Transmembrane protein 14C from Puccinia poses the problem of covering a greasy surface that has charged edges. The site is largely helical and rich in valine, leucine and methionine, which offer shape to fit against but little side-chain hydrogen bonding. Its lysines, arginines and aspartate need water or polar partners, and are generally costly to bury without them.

Target sequence: MPSTSPDYLGFAYGFLVATGGIMGFVKASSVPSLVAGTVSGGLIALGAHRYQQKGKPDLIFGMSVMLTLLMGKRFLASRKMMPAGMTTTLSLVMAVRYGVKLLGK

Starting binder, an 87-residue minibinder: PEKEEKKKKTLKALDKAFKEAKATLEKAKKTKDPKEKKELTAIAVINANAQTIKAAKVILDDDDDDEVGFKLIKFQFLIQLLHDDVN

Structure prediction before any mutation:
Amino acid sequence: MPSTSPDYLGFAYGFLVATGGIMGFVKASSVPSLVAGTVSGGLIALGAHRYQQKGKPDLIFGMSVMLTLLMGKRFLASRKMMPAGMTTTLSLVMAVRYGVKLLGK
Amino acid sequence: PEKEEKKKKTLKALDKAFKEAKATLEKAKKTKDPKEKKELTAIAVINANAQTIKAAKVILDDDDDDEVGFKLIKFQFLIQLLHDDVN
Repeated sequence: MPSTSPDYLGFAYGFLVATGGIMGFVKASSVPSLVAGTVSGGLIALGAHRYQQKGKPDLIFGMSVMLTLLMGKRFLASRKMMPAGMTTTLSLVMAVRYGVKLLGK
Repeated sequence: PEKEEKKKKTLKALDKAFKEAKATLEKAKKTKDPKEKKELTAIAVINANAQTIKAAKVILDDDDDDEVGFKLIKFQFLIQLLHDDVN
């Protein structure tokens, strides 16, 4: 398969993060959750776009690390697996995946 | 040289936006009325993210500029931490 294929995992990751922000808004009427989630998801998608176009995973890797730390802190405060615990796990997996790509090659 | 000046202006604009958002969140922390506290917090987060979108356009125009990208990540992290501290 040519390397010009979209980075579906990166874009799916951004979409799932945005969905988490929307869920926070729906369940808690939290406008900051909606804005933060959609903007964070958008930056992840931008990072996936840069990886696809330029081979640079630095932005999506940085966002993944930031979300791991932030959502992990929120998980400990809330003690709820959904959405904070699941988002933390997903972001950690993605940070490892893009970190290997940054160091490898 | 014009690229360096545009980059400096963008980074300076982000720093200014952070200071303004921080000031609004600190005001929200001192506000006793829960309704006003929530409104001030939302205003701070919305304005901070509007500036993030403007800076993201610079990344789209200049694919070699990693410094703006790192500042955006730091900015997002700090704003969301401060929001959690206020609430």

All structures and binding outcomes described here were computed, and none came from an assay.

In the starting model, the binder's second helix lay along target V31, P32, V35, V39 and L46. Its third helix covered the stretch from target L59 to R74, and the acidic loop between them approached target R50 and K54. A script chose the mutations, always in the binder, and each step was built on and compared with the best design so far.

## Step 1: F77M

F77M left predicted binding about as it was and was not kept. In the third helix, the phenylalanine had rested on target M66, L69 and L70, whereas methionine reached only M66. Elsewhere, binder A42 met target V31 and binder K38 hydrogen-bonded to the backbone of target S29, perhaps offsetting the loss.

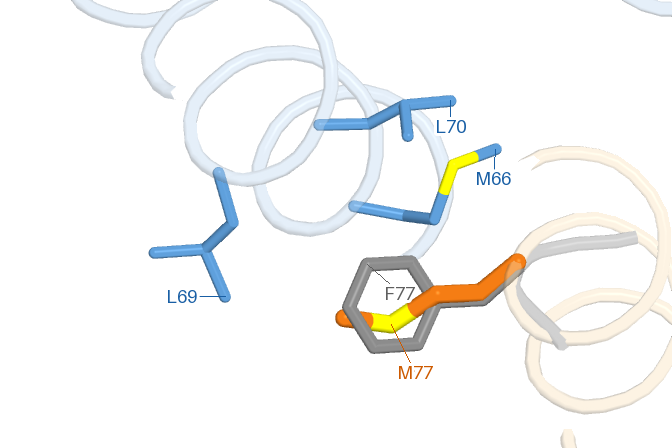
F77M beside target M66, L69 and L70, with the old side chain gray, the new one orange and target residues blue. The close-ups each come from a single predicted structure, whose polar contacts are dashed; the text counts only contacts that most of the models share.

## Step 2: Loop and third helix

Together, D64E, D66W, Q80E and D84N were predicted to disfavor binding. The variant could not be placed reliably, so only the old contacts offer clues. Binder D66 and D84 had formed salt bridges with target R50 and R74, and neither replacement carried the charge needed to continue them.

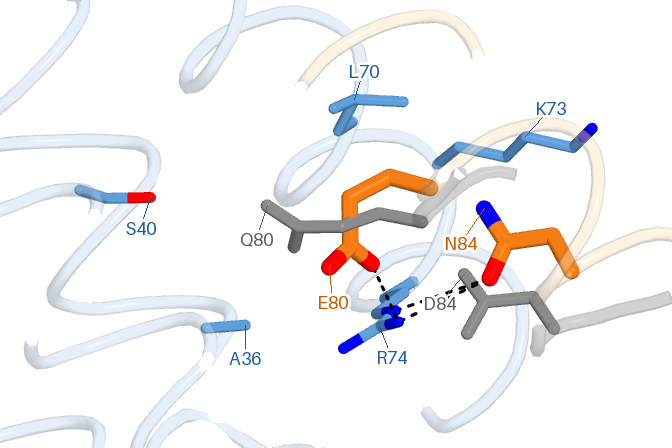
Q80E and D84N with target A36, S40, L70, K73 and R74.

## Step 3: Positions 49, 80 and 81

Predicted affinity after N49V, Q80Y and L81Y stood far below that of the starting design, with no trustworthy model of the complex. Binder N49 had lain on target V35 and V39. Binder Q80 and L81 had shared target L70, with Q80 also hydrogen-bonding to target R74. Two neighboring tyrosines may have been too bulky there.

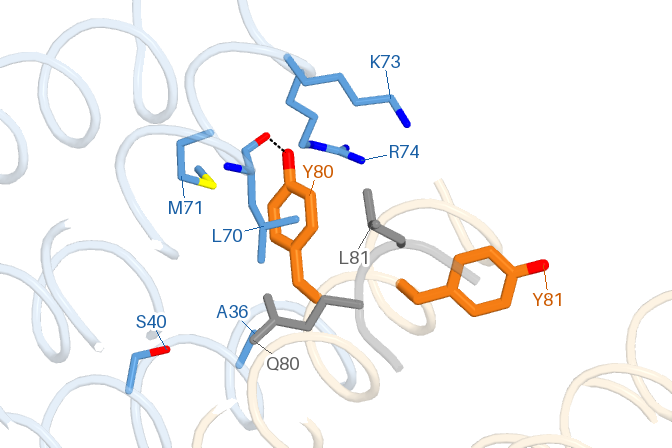
Q80Y and L81Y with target A36, S40, L70, K73 and R74.

## Step 4: Second helix and position 81

Relative to the starting design, A42V, V45M, N49D and L81G seemed to disfavor complex formation, and the computed placement was uncertain. Binder V45 and N49 had faced nonpolar target P32, V35 and V39, an unpromising home for aspartate's charge. Glycine also removed the side chain that had met target L70 and K73.

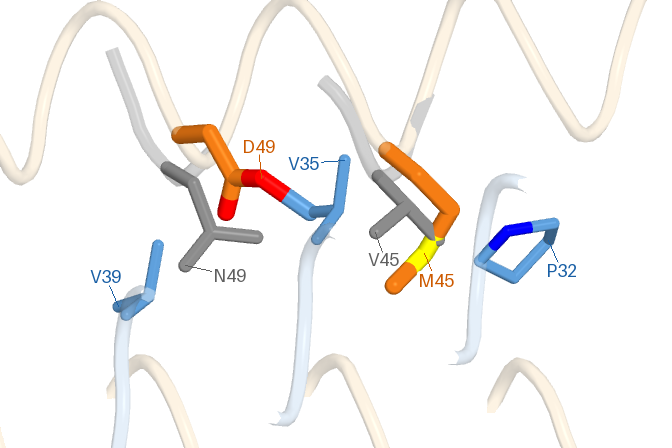
N49D and V45M with target P32, V35 and V39.

## Step 5: L60H

With L60H, the binder was predicted to bind much as before, so the starting design stayed. The leucine, late in the second helix, had leaned on target L46, while histidine only grazed target L46 and H49. That hydrophobic contact apparently contributed little.

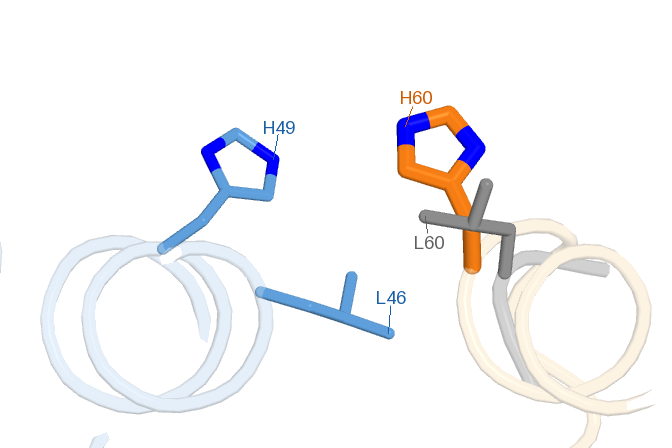
L60H beside target L46 and H49.

## Step 6: L81F

The L81F variant's predicted affinity probably stayed level with that of the starting design, and it was not adopted. The ring kept leucine's contact with target K73 but lost target L70. Meanwhile, binder Q76 met target L43 and binder Q80 hydrogen-bonded to target S40, suggesting an even trade.

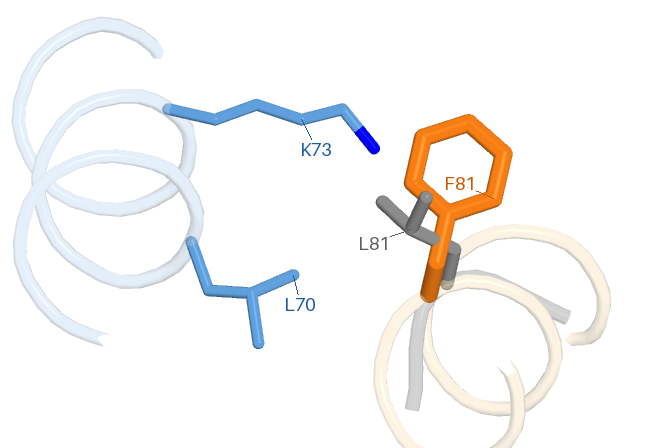
L81F beside target L70 and K73.

## Step 7: G69I

G69I strengthened predicted binding and was carried forward. Glycine, early in the third helix, had scarcely reached target L59, whereas isoleucine nestled against both L59 and target R50. Binder A42 and Q76 also gained contacts with target V31 and L43, although binder D66 lost its salt bridge to R50. The branched side chain probably filled a gap between the leucine and the arginine's hydrocarbon stem, and it may also have steadied the helix.

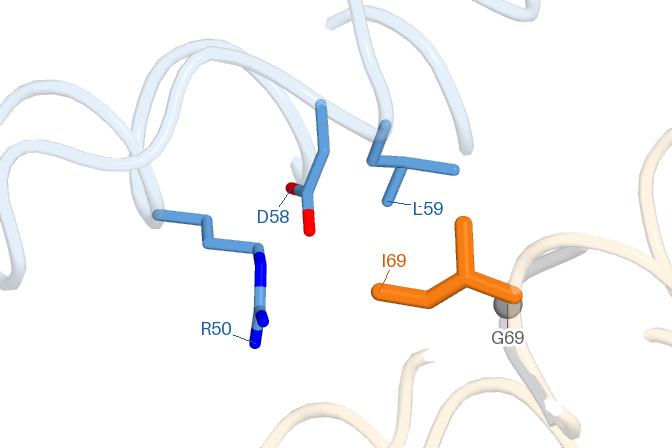
G69I among target R50, D58 and L59.

## Step 8: Positions 63, 64 and 73

D63L, D64E and I73L together had a roughly neutral influence on predicted binding and were set aside. In the loop, binder L63 lay against target H49, Q53 and K54, while the salt bridge to K54 passed from binder position 63 to E64, replacing the latter position's bridge to target K56. Binder L73 kept target L59, G62 and M63 but let go of M66. The loop seemed able to rearrange its charge pairs at little net cost.

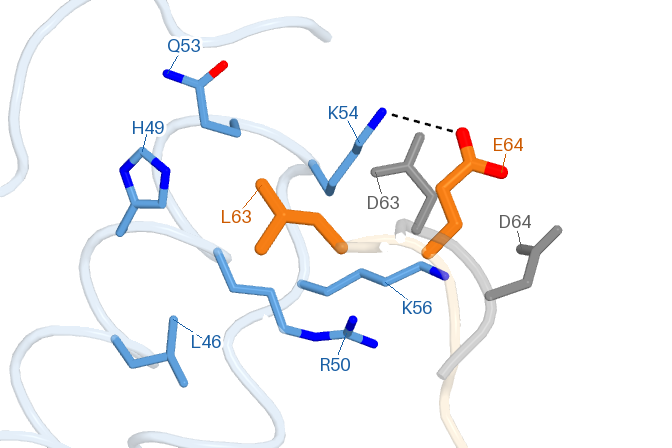
D63L and D64E with target H49, R50, Q53, K54 and K56, the old binder overlaid on the new pose.

## Step 9: Positions 38, 60, 64 and 81

Computed affinity after K38L, L60E, D64E and L81F stood below that of the best design so far. The first three new residues made no lasting contact, so the packing on target L46 from position 60 and the salt bridge to target K56 disappeared. Binder F81 again touched target K73 without L70, and binder Q80 lost its hydrogen bond to target R74. L81F had been neutral alone, so the losses may have been cumulative.

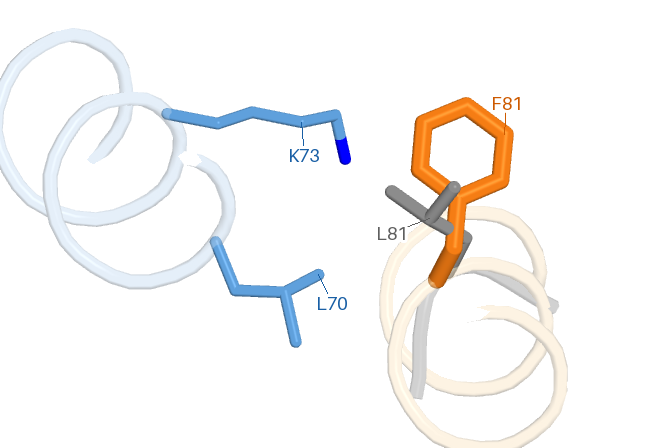
L81F with target L70 and K73.

## Step 10: Positions 56, 62, 77 and 84

Compared with the best design so far, A56L, D62S, F77W and D84G seemed to disfavor complex formation strongly, and no dependable arrangement was computed. Larger side chains might have crowded target L43 and L46 near binder position 56, or target M66, L69 and L70 near position 77. Glycine at 84 could neither pack on nor pair with target R74.

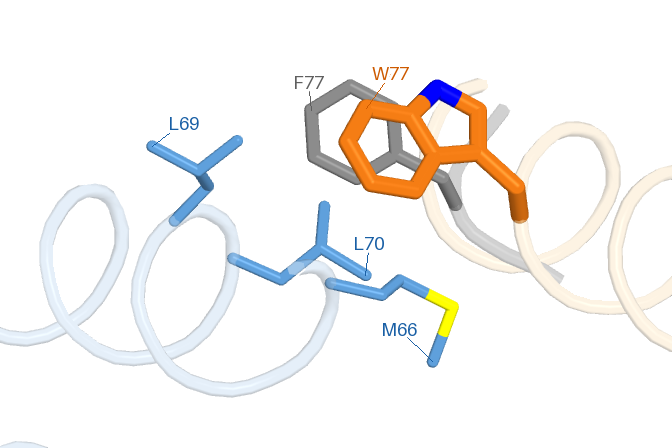
F77W beside target M66, L69 and L70.

## Step 11: Positions 59, 76, 80 and 84

Carrying I59D, Q76W, Q80W and D84W, the binder was predicted to bind far less readily, and its position was unresolved. Aspartate put a charge where isoleucine had covered target L46. The tryptophans crowded one face of the third helix, replacing residues that had touched target L43 and made polar bonds to target S40 and R74. Either change could have been costly.

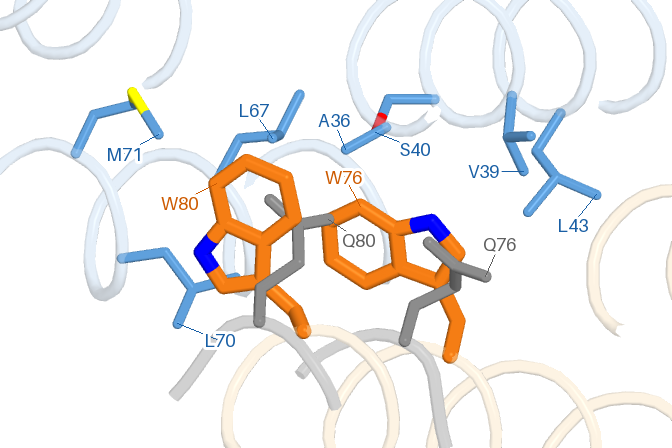
Q76W and Q80W with target A36, V39, S40, L43 and L70.

## Step 12: Positions 65, 66, 77 and 83

With D65P, D66E, F77Y and H83E, predicted affinity probably rose above that of the best design so far, and all four were kept. Proline gave the loop a new contact with target R50, where aspartate had made none, and may have stiffened it. Binder Y77 held target M66 and L70 but not L69. Binder E66 remained near the like-charged target D58, and E83 only brushed target P32, which histidine had packed against. The loop also lost backbone hydrogen bonds to target R50 and K56, so the contacts explained the gain poorly.

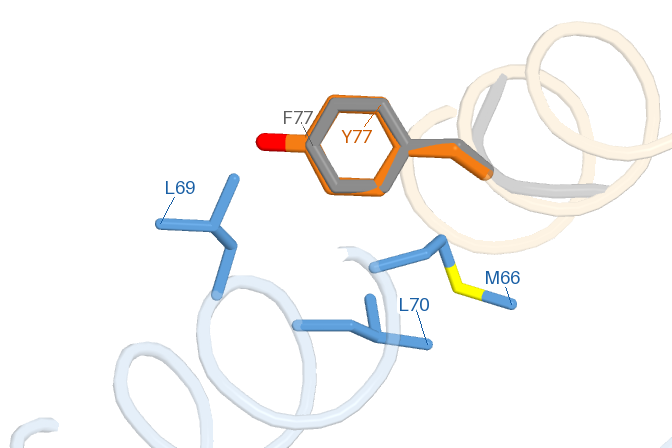
F77Y beside target M66, L69 and L70.

## Step 13: Late third helix

Y77E, Q80A, E83V and D84E greatly weakened predicted binding, leaving no credible model to inspect. Glutamate introduced a charge where tyrosine had covered target M66 and L70. Alanine removed most of the side chain that had spanned target A36 and L70 and bonded to R74. Both plausibly undermined this patch.

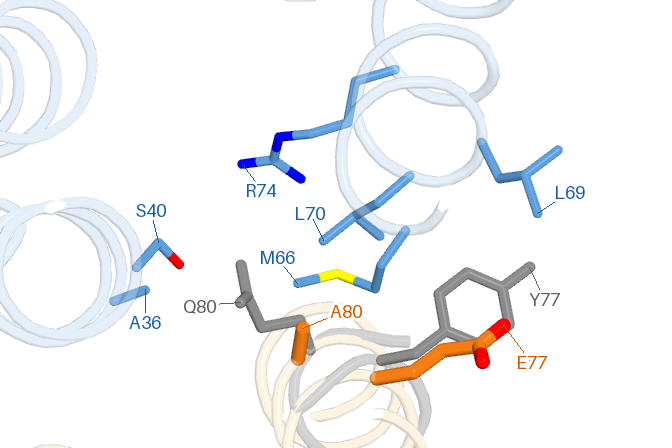
Q80A and Y77E with target A36, M66, L70 and R74.

## Step 14: Positions 59, 66, 73 and 80

I59V, E66N, I73L and Q80M, all in the binding region, were predicted to disfavor binding heavily. Binder M80 preserved glutamine's packing on target A36 and L70 but not its hydrogen bond to R74. Binder V59 left target L46, L73 lost target L59 and M66, and I69 lost target R50. Removing the charge near target D58 evidently did not make up for these changes.

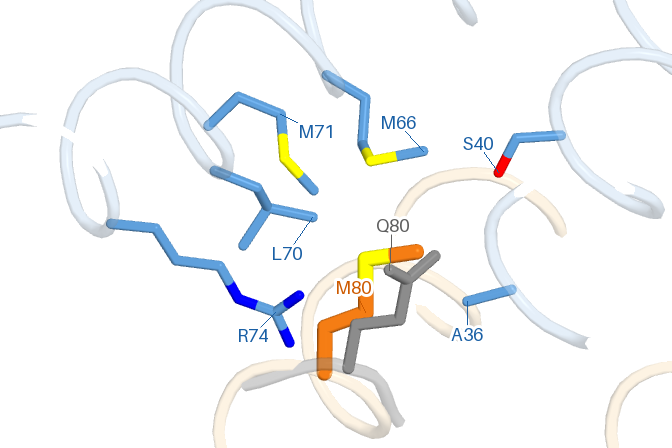
Q80M with target A36, S40, L70 and R74.

## Step 15: Positions 69, 72 and 83

Modelled affinity after I69V, L72G and E83K stood far below that of the best design so far, and the binder had no reliable placement. Valine shortened the side chain touching target R50 and L59, and glycine removed the one touching target L43. Lysine added positive charge near target R74. Lost packing and repulsion were both possible causes.

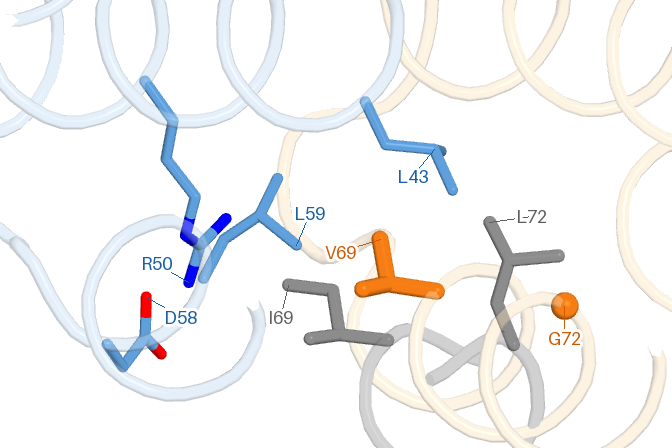
I69V and L72G with target L43, R50, D58 and L59.

## Step 16: Positions 51, 60 and 84

Against the best design so far, Q51E, L60R and D84M seemed to favor complex formation in the model and were carried forward. Methionine exchanged aspartate's salt bridge for packing against target K73 and R74, whose long stems can accept a nonpolar neighbor. Binder E83 took over the bridge to R74, and binder Q80 hydrogen-bonded to target S40. Position 51 stayed out of contact, and binder R60 only skimmed target L46. The reorganization around R74 was a plausible source of the gain, though no mutation was tested alone.

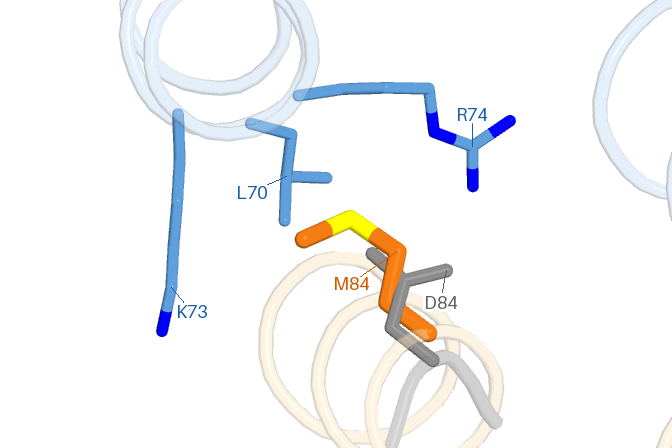
D84M beside target L70, K73 and R74.

## Step 17: Positions 2, 11, 31 and 41

With E2H, L11I, T31S and T41S, the binder was predicted to bind more readily, and these were kept too. The first three positions made no steady contact before or after, and serine touched target P32 less than threonine had. Binder M84 shifted from target K73 to L70, binder D62 regained a backbone hydrogen bond to target K54, and binder E83 lost its salt bridge. These contacts did not clearly account for the improvement.

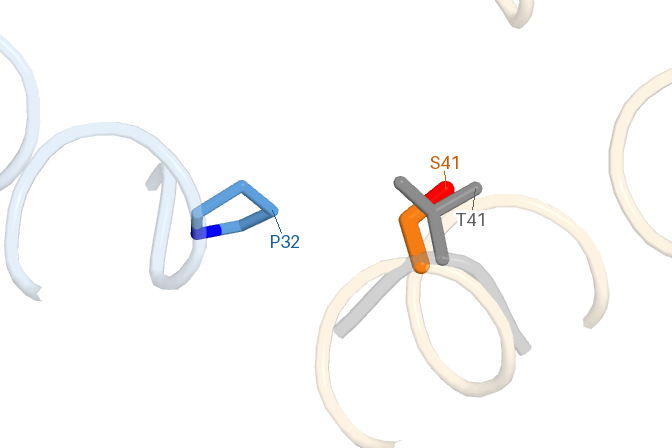
T41S beside target P32.

## Step 18: Positions 56, 66, 72 and 80

The variant with A56P, E66D, L72V and Q80S probably sank far below the best design so far in predicted affinity. Serine still touched target L70 but lost glutamine's contact with A36 and hydrogen bond to S40. Proline met target L46, yet may have distorted the second helix, where binder T52 lost target L43. The contacts at positions 66 and 72 were unchanged.

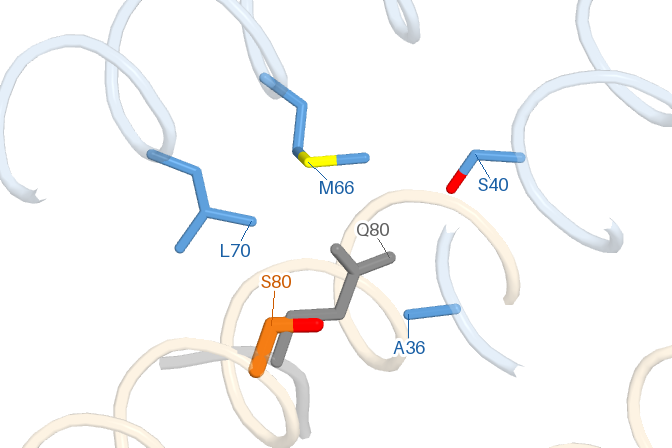
Q80S with target A36, S40, M66 and L70.

## Step 19: Positions 56, 59, 77 and 80

A56V, I59W, Y77R and Q80W sharply weakened predicted binding. Binder W80 spread across target A36, G37, S40, M66, L67, L70 and M71, keeping a hydrogen bond to S40, while V56 and W59 both met target L46. However, binder R77 brought charge to target M66 and lost L70, and binder T52 and P65 lost target L43 and R50. Broader contact was not enough, possibly because the added bulk disturbed the fit elsewhere.

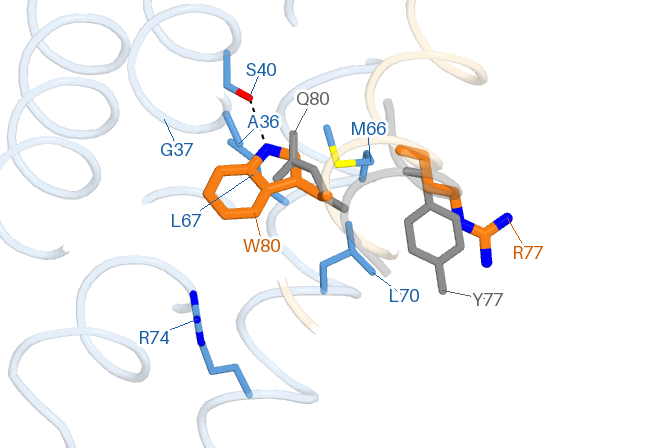
Q80W and Y77R with target A36, S40, M66, L70 and R74.

## The resulting design and its target

The best design overall came from step 17 and combined the mutations of steps 7, 12, 16 and 17. Its predicted binding was far better than that of the start, and its interface was modelled with confidence.

Final sequence: PHKEEKKKKTIKALDKAFKEAKATLEKAKKSKDPKEKKELSAIAVINANAETIKAAKVIRDDDDPEEVIFKLIKFQYLIQLLEMDVN

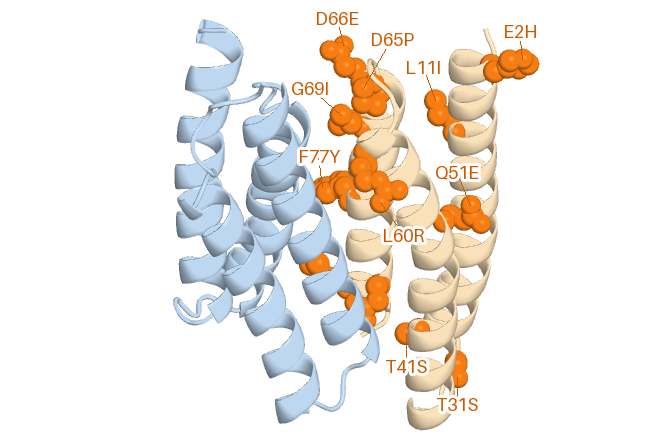
The final complex, with the target pale blue, the binder pale orange and side chains that differ from the start as orange spheres.

The predictions favored continuous, mostly nonpolar coverage by two helices. On the second, binder A42, V45, I46, N49, T52 and I59 followed the target from V31 to L46. On the third, the clearest preference was for isoleucine over glycine at 69, against target R50 and L59, the only gain traced to a single mutation. Binder L72 and Q76 covered target L43, and I73 covered target L59, G62 and M66.

Around target M66, L70, K73 and R74, the predictions favored uncharged side chains of moderate size: phenylalanine, tyrosine or methionine at binder position 77, leucine or phenylalanine at 81, and methionine at 84. Glutamine at 80 combined packing with a hydrogen bond, and every variant replacing it fared worse, though always alongside other mutations. Position 60 and the loop's charge pairs were more forgiving.

The changes to avoid, as inferred from grouped mutations, were charges facing the nonpolar surface at binder positions 49, 59 and 77, shorter side chains at 69 and 72, replacements for alanine at 56, and bulky rings at 80.